Minibinder design against a Breznakia PTS system IIA component

A strand histidine, with another histidine close by, marks this site on the PTS system IIA component (Glc family) from Breznakia. Around the pair lie methionines, an isoleucine and a phenylalanine, bordered by acidic side chains. All complexes here are modelled, and every binding outcome is a prediction drawn from them, not a measurement.

Target sequence, possibly one domain of the protein: MMRIFKKRDVSDTTTLYSPASGKLMHIEDVNDPMFSQKMMGDGYAVYPKNGTITSPVSGKIISIFPTKHAIGILSDNGDEVILHIGINTVDLNGKPFEIFIKENQKVKASTTLVEMDLAMLEQLQIDPTVIVVVTNMDDDAMIQLHETTDVTNQETVGLITK

Starting minibinder, 93 residues: MRRRRRRRFVALLQARNRETGDTAEVFVFQDEDGDYLIVITNLDGQGEARPMRVRANDRSLREVLVDLFGDRYDAKEAAIRIDGRVEPLDLRR

Computed backbone of the complex, before any changes:
């Protein structure tokens, strides 16, 4: 008997989780050309219903920007992920963001990373879209998103395949 | 045989145009050859985003950024990630 170990080397796929509860979006639909034109890589986004922001992957926190609006994560499979919270939120100097993790901390997918003050962003008329970018994908890798549009933090939204 | 570009994210900075006050967000990646891919948005207040490939030419990241942006921009609350540390960046020469 031969069992086919599809060398779908498990390290060649990364399951992607929603970083927020809200509306799942393709990265092309983000209202910022840096993201929508994939200048830093492919990704996806969620327009959030509330401010709880969670890790899209299991891995290690490799950077927390001083302005708290962006977090770098190295997945267990070696994917480099930037989680960018909102559009142009670098100018807020961290005011809307409460950080729950530290650099070099290991996290599982769906671990709470940040609470974002969504009401403050609404008052300032700032787009709160939460963006996940994978910056080191092979040219022939792809992100396959589920067709579901309404998502919660605990849900998978797709995967990276190679 | 696939070619894989291995880039690591090395910096994010907020850069303000000294004359106009416009703010740009700058992402910096370094490839395996030590050269940089720099992605900047809202350049000169136009909402444009532009990727630039820049040879290091034995310069540090700070020197590269100063050469590219130091004449027009100040970096405020910038961060460079080096070996797991976040350090402030000053673009003044």
């Amino acid at each position: 008997m031969m069992r086919i170990f599809k060398k779908r080397d498990v390290s060649d796929t990364t399951t992607l989780y929603s970083p927020a509860s809200g509306k799942l979006m393709h990265i092309e639909d983000v209202n910022d050309p840096m993201f929508s034109q994939k200048m830093m890589g492919d990704g996806y986004a969620v327009y959030p219903k509330n401010g709880t922001i969670t890790s899209p992957v299991s891995g290690k926190i490799i950077s927390i920007f001083p302005t708290k609006h962006a977090i770098g994560i190295l997945s267990d499979n070696g994917d480099e992920v930037i989680l960018h919270i909102g559009i142009n939120t670098v100018d807020l100097n961290g005011k809307p963001f409460e950080i729950f993790i530290k650099e070099n901390q290991k996290v599982k997918a769906s671990t709470t990373l940040v609470e974002m003050d969504l009401a403050m962003l609404e008052q300032l008329q700032i787009d709160p879209t939460v963006i996940v970018v994978v910056t080191n994908m092979d040219d022939d890798a792809m992100i396959q998103l589920h067709e579901t549009t309404d998502v919660t933090n605990q849900e998978t939204v797709g995967l990276i395949t190679k | 045989m696939r070619r894989r570009r291995r880039r690591r994210f090395v910096a994010l900075l907020q850069a303000r145009n000294r004359e106009t006050g416009d703010t740009a967000e700058v992402f910096v990646f370094q490839d395996e050859d030590g050269d940089y891919l720099i992605v900047i948005t809202n350049l000169d207040g136009q909402g444009e985003a532009r990727p630039m490939r820049v040879r290091a030419n034995d310069r540090s990241l700070r020197e590269v950024l100063v050469d590219l942006f130091g004449d027009r921009y100040d970096a405020k609350e910038a961060a460079i990630r080096i070996d797991g540390r976040v350090e402030p960046l000053d673009l003044r020469r």

The binder lays its strands across the site. Each variant edits the binder and is compared with the parent, the best design up to that point.

Glu25→Phe ranks far worse. In the parent, this second-strand glutamate hydrogen-bonds to the target's His69 and His84 and rests against Val90. The variant yields no reliable pose. A phenyl ring is bulkier than a carboxylate and cannot accept those bonds, so the histidines probably need a polar partner.

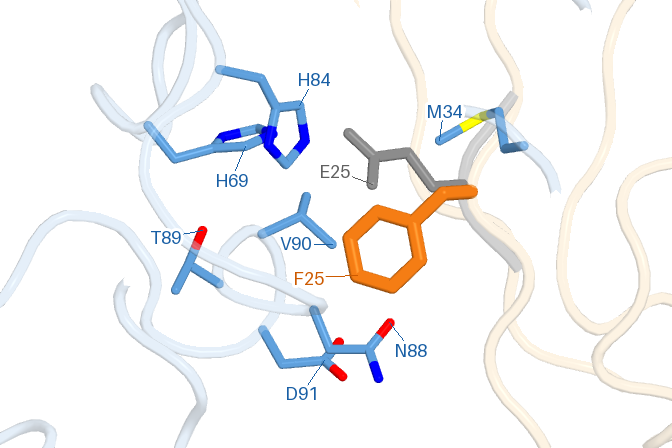
Glu25→Phe overlaid on the parent's pose near His69, His84 and Val90, with the old side chain gray, the new one orange and target residues blue. Only one of the repeated predictions is pictured each time, with dashes for its possible hydrogen bonds; the description keeps to bonds found in a majority of the models.

Phe9→Ile/Phe27→Ser is a much poorer predicted binder. Phe9, on the first strand, lies against the target's Phe65 and Ile82, while Phe27, on the second, covers Met34, Met40 and Ile82. With both rings gone, the model finds no convincing placement. Lost hydrophobic cover is a likely cause, though the edits cannot be separated.

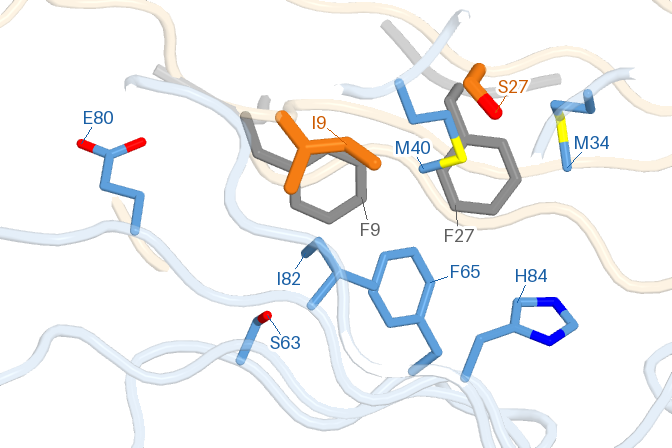
Phe9→Ile/Phe27→Ser with target Met34, Met40, Phe65 and Ile82.

Lys76→Glu leaves predicted binding essentially unchanged, and the parent stays. Neither side chain at this fifth-strand position holds a lasting contact with the target, which may be why reversing the charge matters little. The binder's Gln14 loses its bond to target Asp91, and its Ala49 leaves Pro33, at no evident cost.

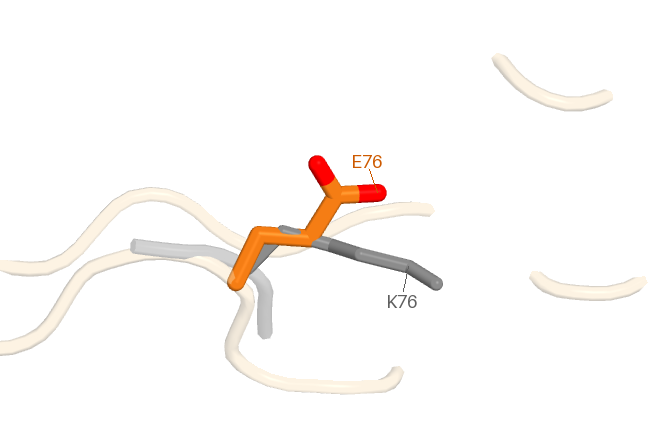
Lys76→Glu, with no target residue near enough to draw.

Glu77→His ranks better and becomes the parent. The fifth-strand glutamate only leans on the target's Thr67. Histidine keeps that contact and also reaches Asn93, packing against it and forming a hydrogen bond. A ring that can do both seems to suit this polar edge, even though the binder's Thr23 stops packing against target Asp91.

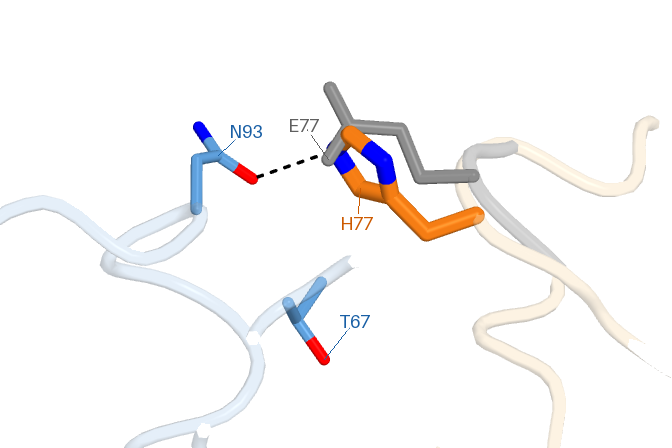
Glu77→His with target Thr67 and Asn93.

With Asn42→Ile/Ala78→Pro, the modelled interaction gets much weaker. Neither loop position 42 nor fifth-strand position 78 steadily touches the target, before or after. The binder's His77 loses its bond to Asn93, and new salt bridges from its Lys76 and Arg81 to the target's Asp91 and Glu103 do not compensate. Proline lacks a backbone NH and may distort the strand, but the isoleucine could also contribute.

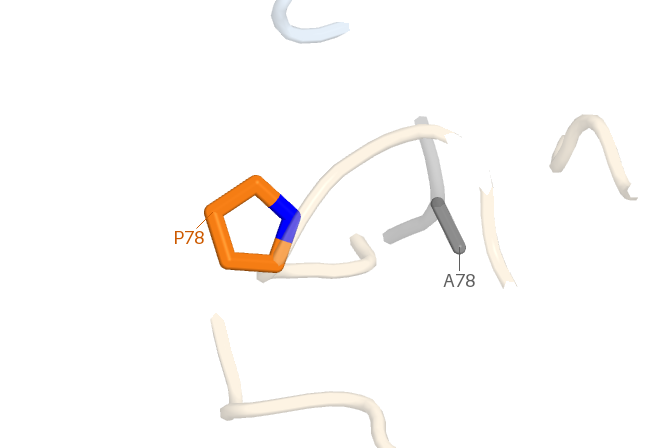
Ala78→Pro, with the parent overlaid on the variant's pose and no target residue in range.

Pro51→Ala/Ile80→Val improves predicted binding, and both edits are carried forward. On the fourth strand, proline presses against the target's Met39, whereas alanine only grazes it. Position 80, on the fifth strand, has no stable target contact either way. Elsewhere, the binder's Glu25 gains packing against His84, and its Ala79 against Phe65. Smaller side chains may let the sheet settle differently, though neither edit can be credited alone.

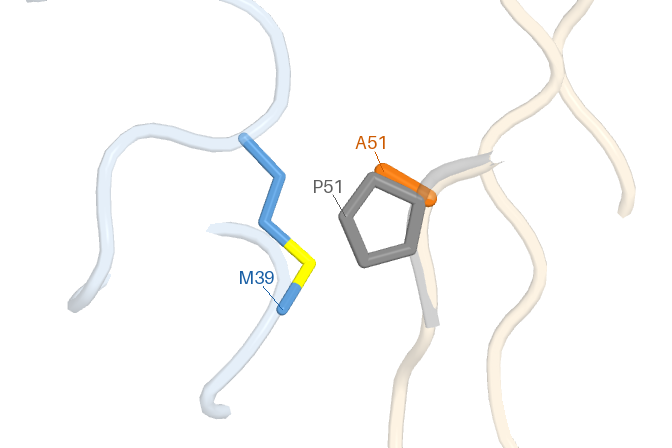
Pro51→Ala with target Met39.

Ala78→Arg/Gly84→Tyr ranks worse. The binder's Ala78 skims the target's Phe65 and Pro66, and its loop residue Gly84 skims Asn104. The larger replacements make no steady contact, while the binder's Ala79 comes off Phe65 and its Val86 off Glu103. The added bulk may unsettle this edge of the sheet.

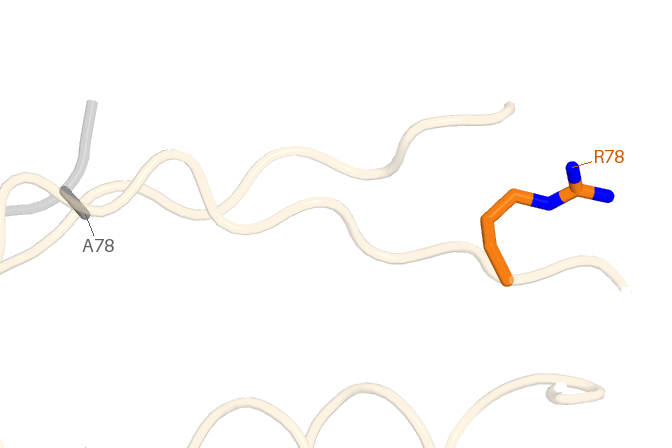
Ala78→Arg, with the parent overlaid on the variant's pose and no target residue in range.

Phe9→Met/Thr23→Glu is predicted to weaken binding. In the current parent, Phe9 packs against the target's Ile82 and bonds through its backbone to Glu80; methionine merely brushes these residues and Ser63. On the second strand, Thr23 hydrogen-bonds to target Asp91, and glutamate replaces that bond with a nearby like charge. The binder's Glu25 also loses its packing on His84. Looser packing and repulsion could each play a part.

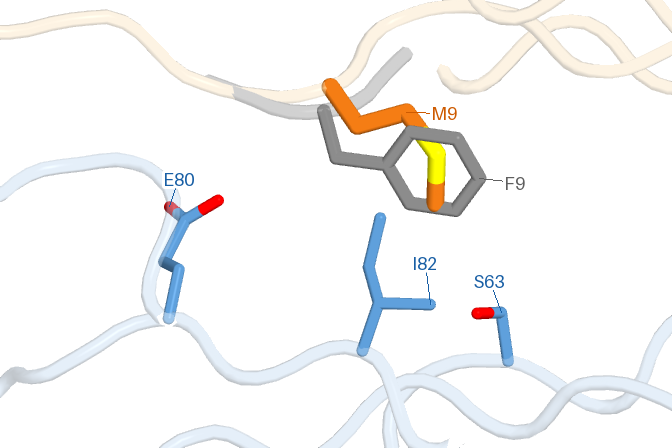
Phe9→Met with target Ser63, Glu80 and Ile82.

Predicted binding is sharply reduced by Phe27→Met/Arg50→Ile. Methionine still meets the target's Met34 and Met40 but misses Ile82, while fourth-strand position 50 hardly touches Met39 in either form. The binder's Leu12 gains contact with His69, but its Arg7 and Phe9 lose their bonds to Thr135 and Glu80. A broad ring at 27 plausibly spans the patch better than a flexible chain, although the other edit may share the blame.

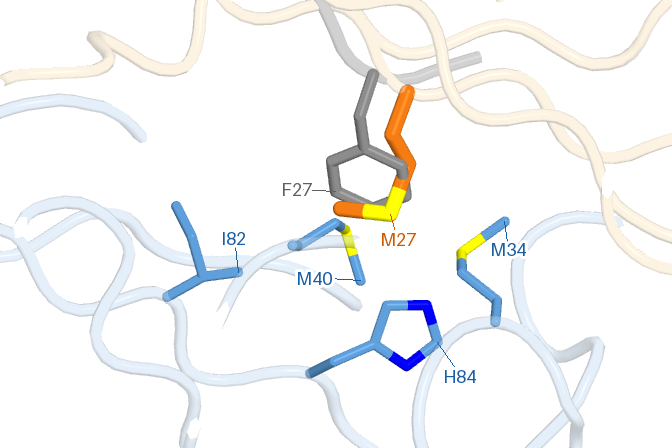
Phe27→Met with target Met34, Met40, Ile82 and His84.

Ala49→Gln ranks far worse. The fourth-strand alanine nestles among the target's Pro33, Met34 and Met39, and glutamine keeps none of these contacts. The binder's Ala79 also leaves Phe65, and a new salt bridge from its Arg6 to Asp139 does not make up the difference. This spot appears to fit a methyl group better than a long polar side chain.

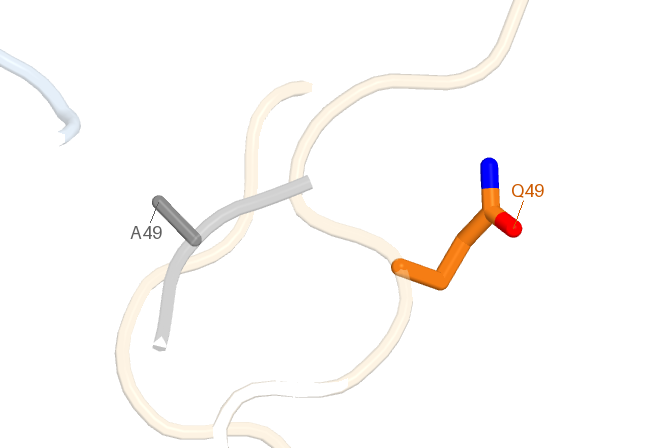
Ala49→Gln, with the parent overlaid on the variant's pose and no target residue in range.

Phe29→Ile gives a poorer predicted binder. The second-strand ring touches the target's Met40, Ile82 and Thr135. Isoleucine keeps Met40 and Thr135 but falls short of Ile82, and the binder's Glu25 no longer packs on His84. Since both side chains are hydrophobic, reach and shape probably make the difference.

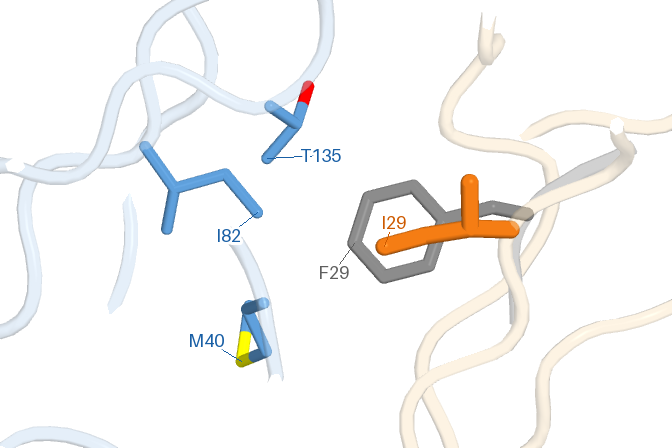
Phe29→Ile with target Met40, Ile82 and Thr135.

Thr41→Ser/Val86→Gln is predicted to strengthen binding, and this variant becomes the parent. On the third strand, serine keeps threonine's contact with the target's Met34. On the sixth, valine only packs against Glu103, whereas glutamine adds hydrogen bonds to that residue and to the backbone of Ile64. The binder's Arg81 also gains a bond to the backbone of target Ile62. An amide can both donate and accept, which suits this edge, but the serine's share is unknown.

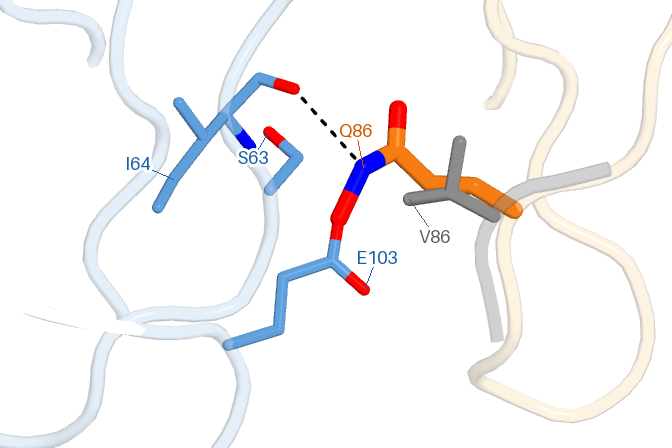
Val86→Gln with target Ser63, Ile64 and Glu103.

Arg4→Asn/Leu43→Thr ranks about the same and is not kept. Loop residue Arg4, salt-bridged to the target's Asp138 in the starting design, now only grazes it, as does asparagine. In another loop, Leu43 has no steady contact, while threonine packs against the target's Asn88, bonds to it through the backbone and hydrogen-bonds to Asp91. The contacts do not explain why these additions bring no gain.

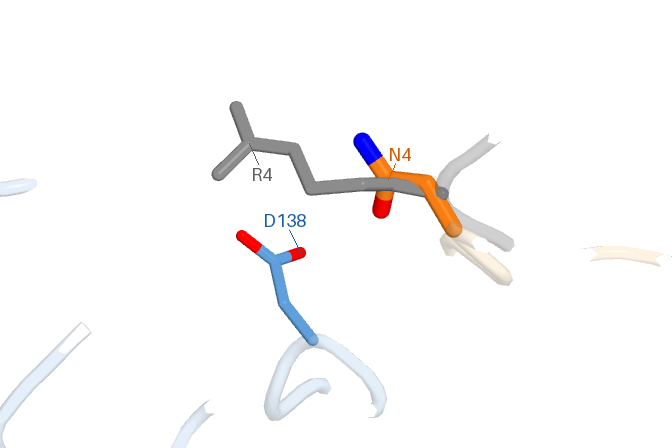
Arg4→Asn with target Asp138.

The modelled interaction gets weaker with Phe9→Thr/Phe29→Asn. Threonine keeps the backbone bond to the target's Glu80 and adds bonds to Glu80 and Thr135, and asparagine bonds to the backbone of Thr135. However, the packing of both rings is lost and the pose shifts. The binder's Phe27 slides from Met34 to Thr135, its Val39 leaves Met40, and its Arg7 releases Thr135. Polar bonds seem a poor exchange for covering Ile82 and the methionines.

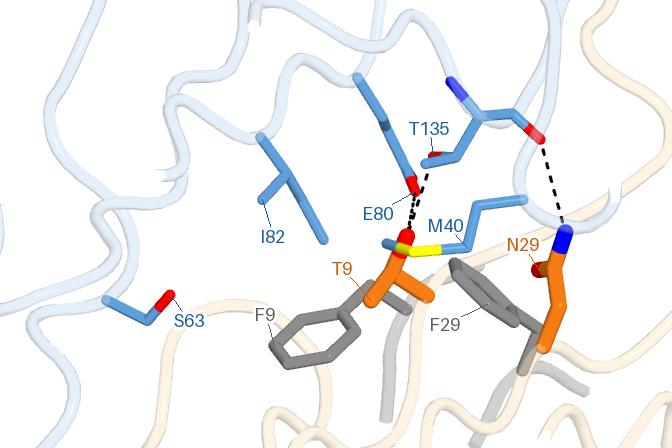
Phe9→Thr/Phe29→Asn with target Met40, Glu80, Ile82 and Thr135.

Glu25→Asp/Gln86→Pro ranks far worse. Aspartate, a methylene shorter, still reaches the target's His69 and Val90 but not His84. Proline gives up glutamine's contacts with Ile64 and Glu103, and the binder's His77 and Ala79 both lift off Phe65. Either the shorter acid or the proline in a strand could account for the drop.

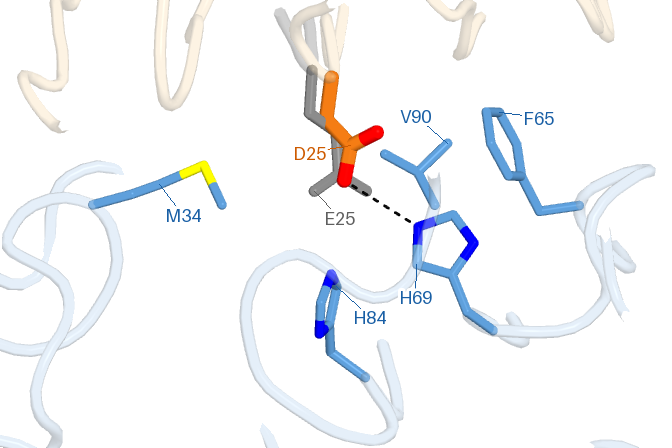
Glu25→Asp with target His69, His84 and Val90.

Predicted binding is about unchanged with Arg6→Asn, so the parent stays. Neither residue at this first-strand position engages the target steadily, which fits the lack of effect.

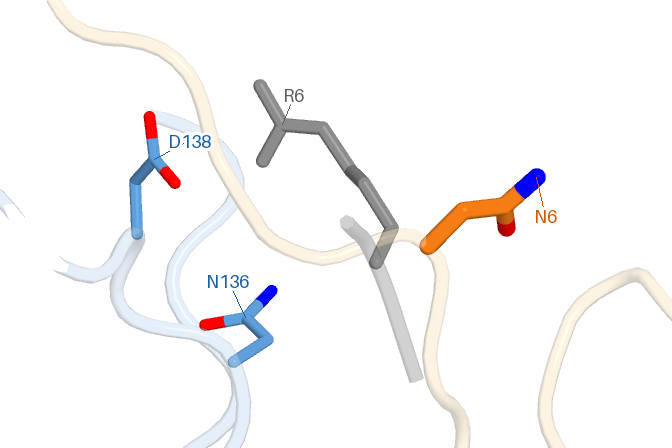
Arg6→Asn with target Asn136 and Asp138.

The best design overall carries Thr41→Ser/Pro51→Ala/Glu77→His/Ile80→Val/Val86→Gln. It ranks far better than the start, and its interface is predicted with confidence.

Final sequence: MRRRRRRRFVALLQARNRETGDTAEVFVFQDEDGDYLIVISNLDGQGEARAMRVRANDRSLREVLVDLFGDRYDAKHAAVRIDGRQEPLDLRR

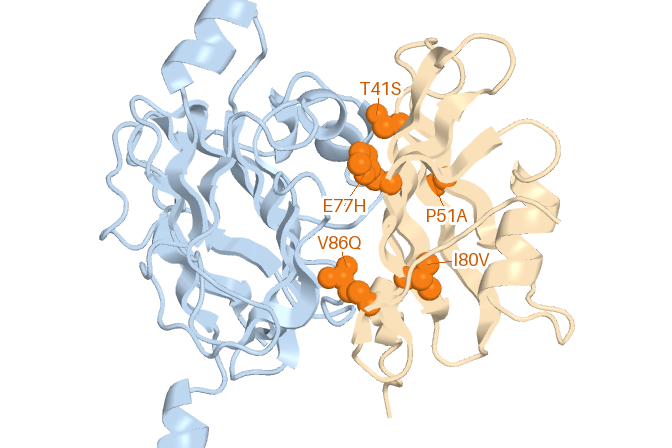
The final complex, with the target pale blue, the binder pale orange and side chains that differ from the start as orange spheres.

The predictions favor a binder with glutamate at 25, long enough to reach both His69 and His84 of the target, and phenylalanines at 9, 27 and 29 covering Ile82 and the neighbouring Met34 and Met40. The evidence is most direct for 25 and 29, since 9 and 27 change only alongside other edits. They also favor a small nonpolar residue at 49, against the target's Pro33, Met34 and Met39. At the edges, they favor hydrogen-bonding side chains: histidine at 77 for the target's Asn93 and, less certainly, glutamine at 86 for Glu103 and the Ile64 backbone. They disfavor a bulky nonpolar group facing the histidines, a long polar side chain at 49, and smaller or polar replacements for the rings. Paired edits also caution against an acid beside the target's Asp91 and prolines in the binder's fifth and sixth strands.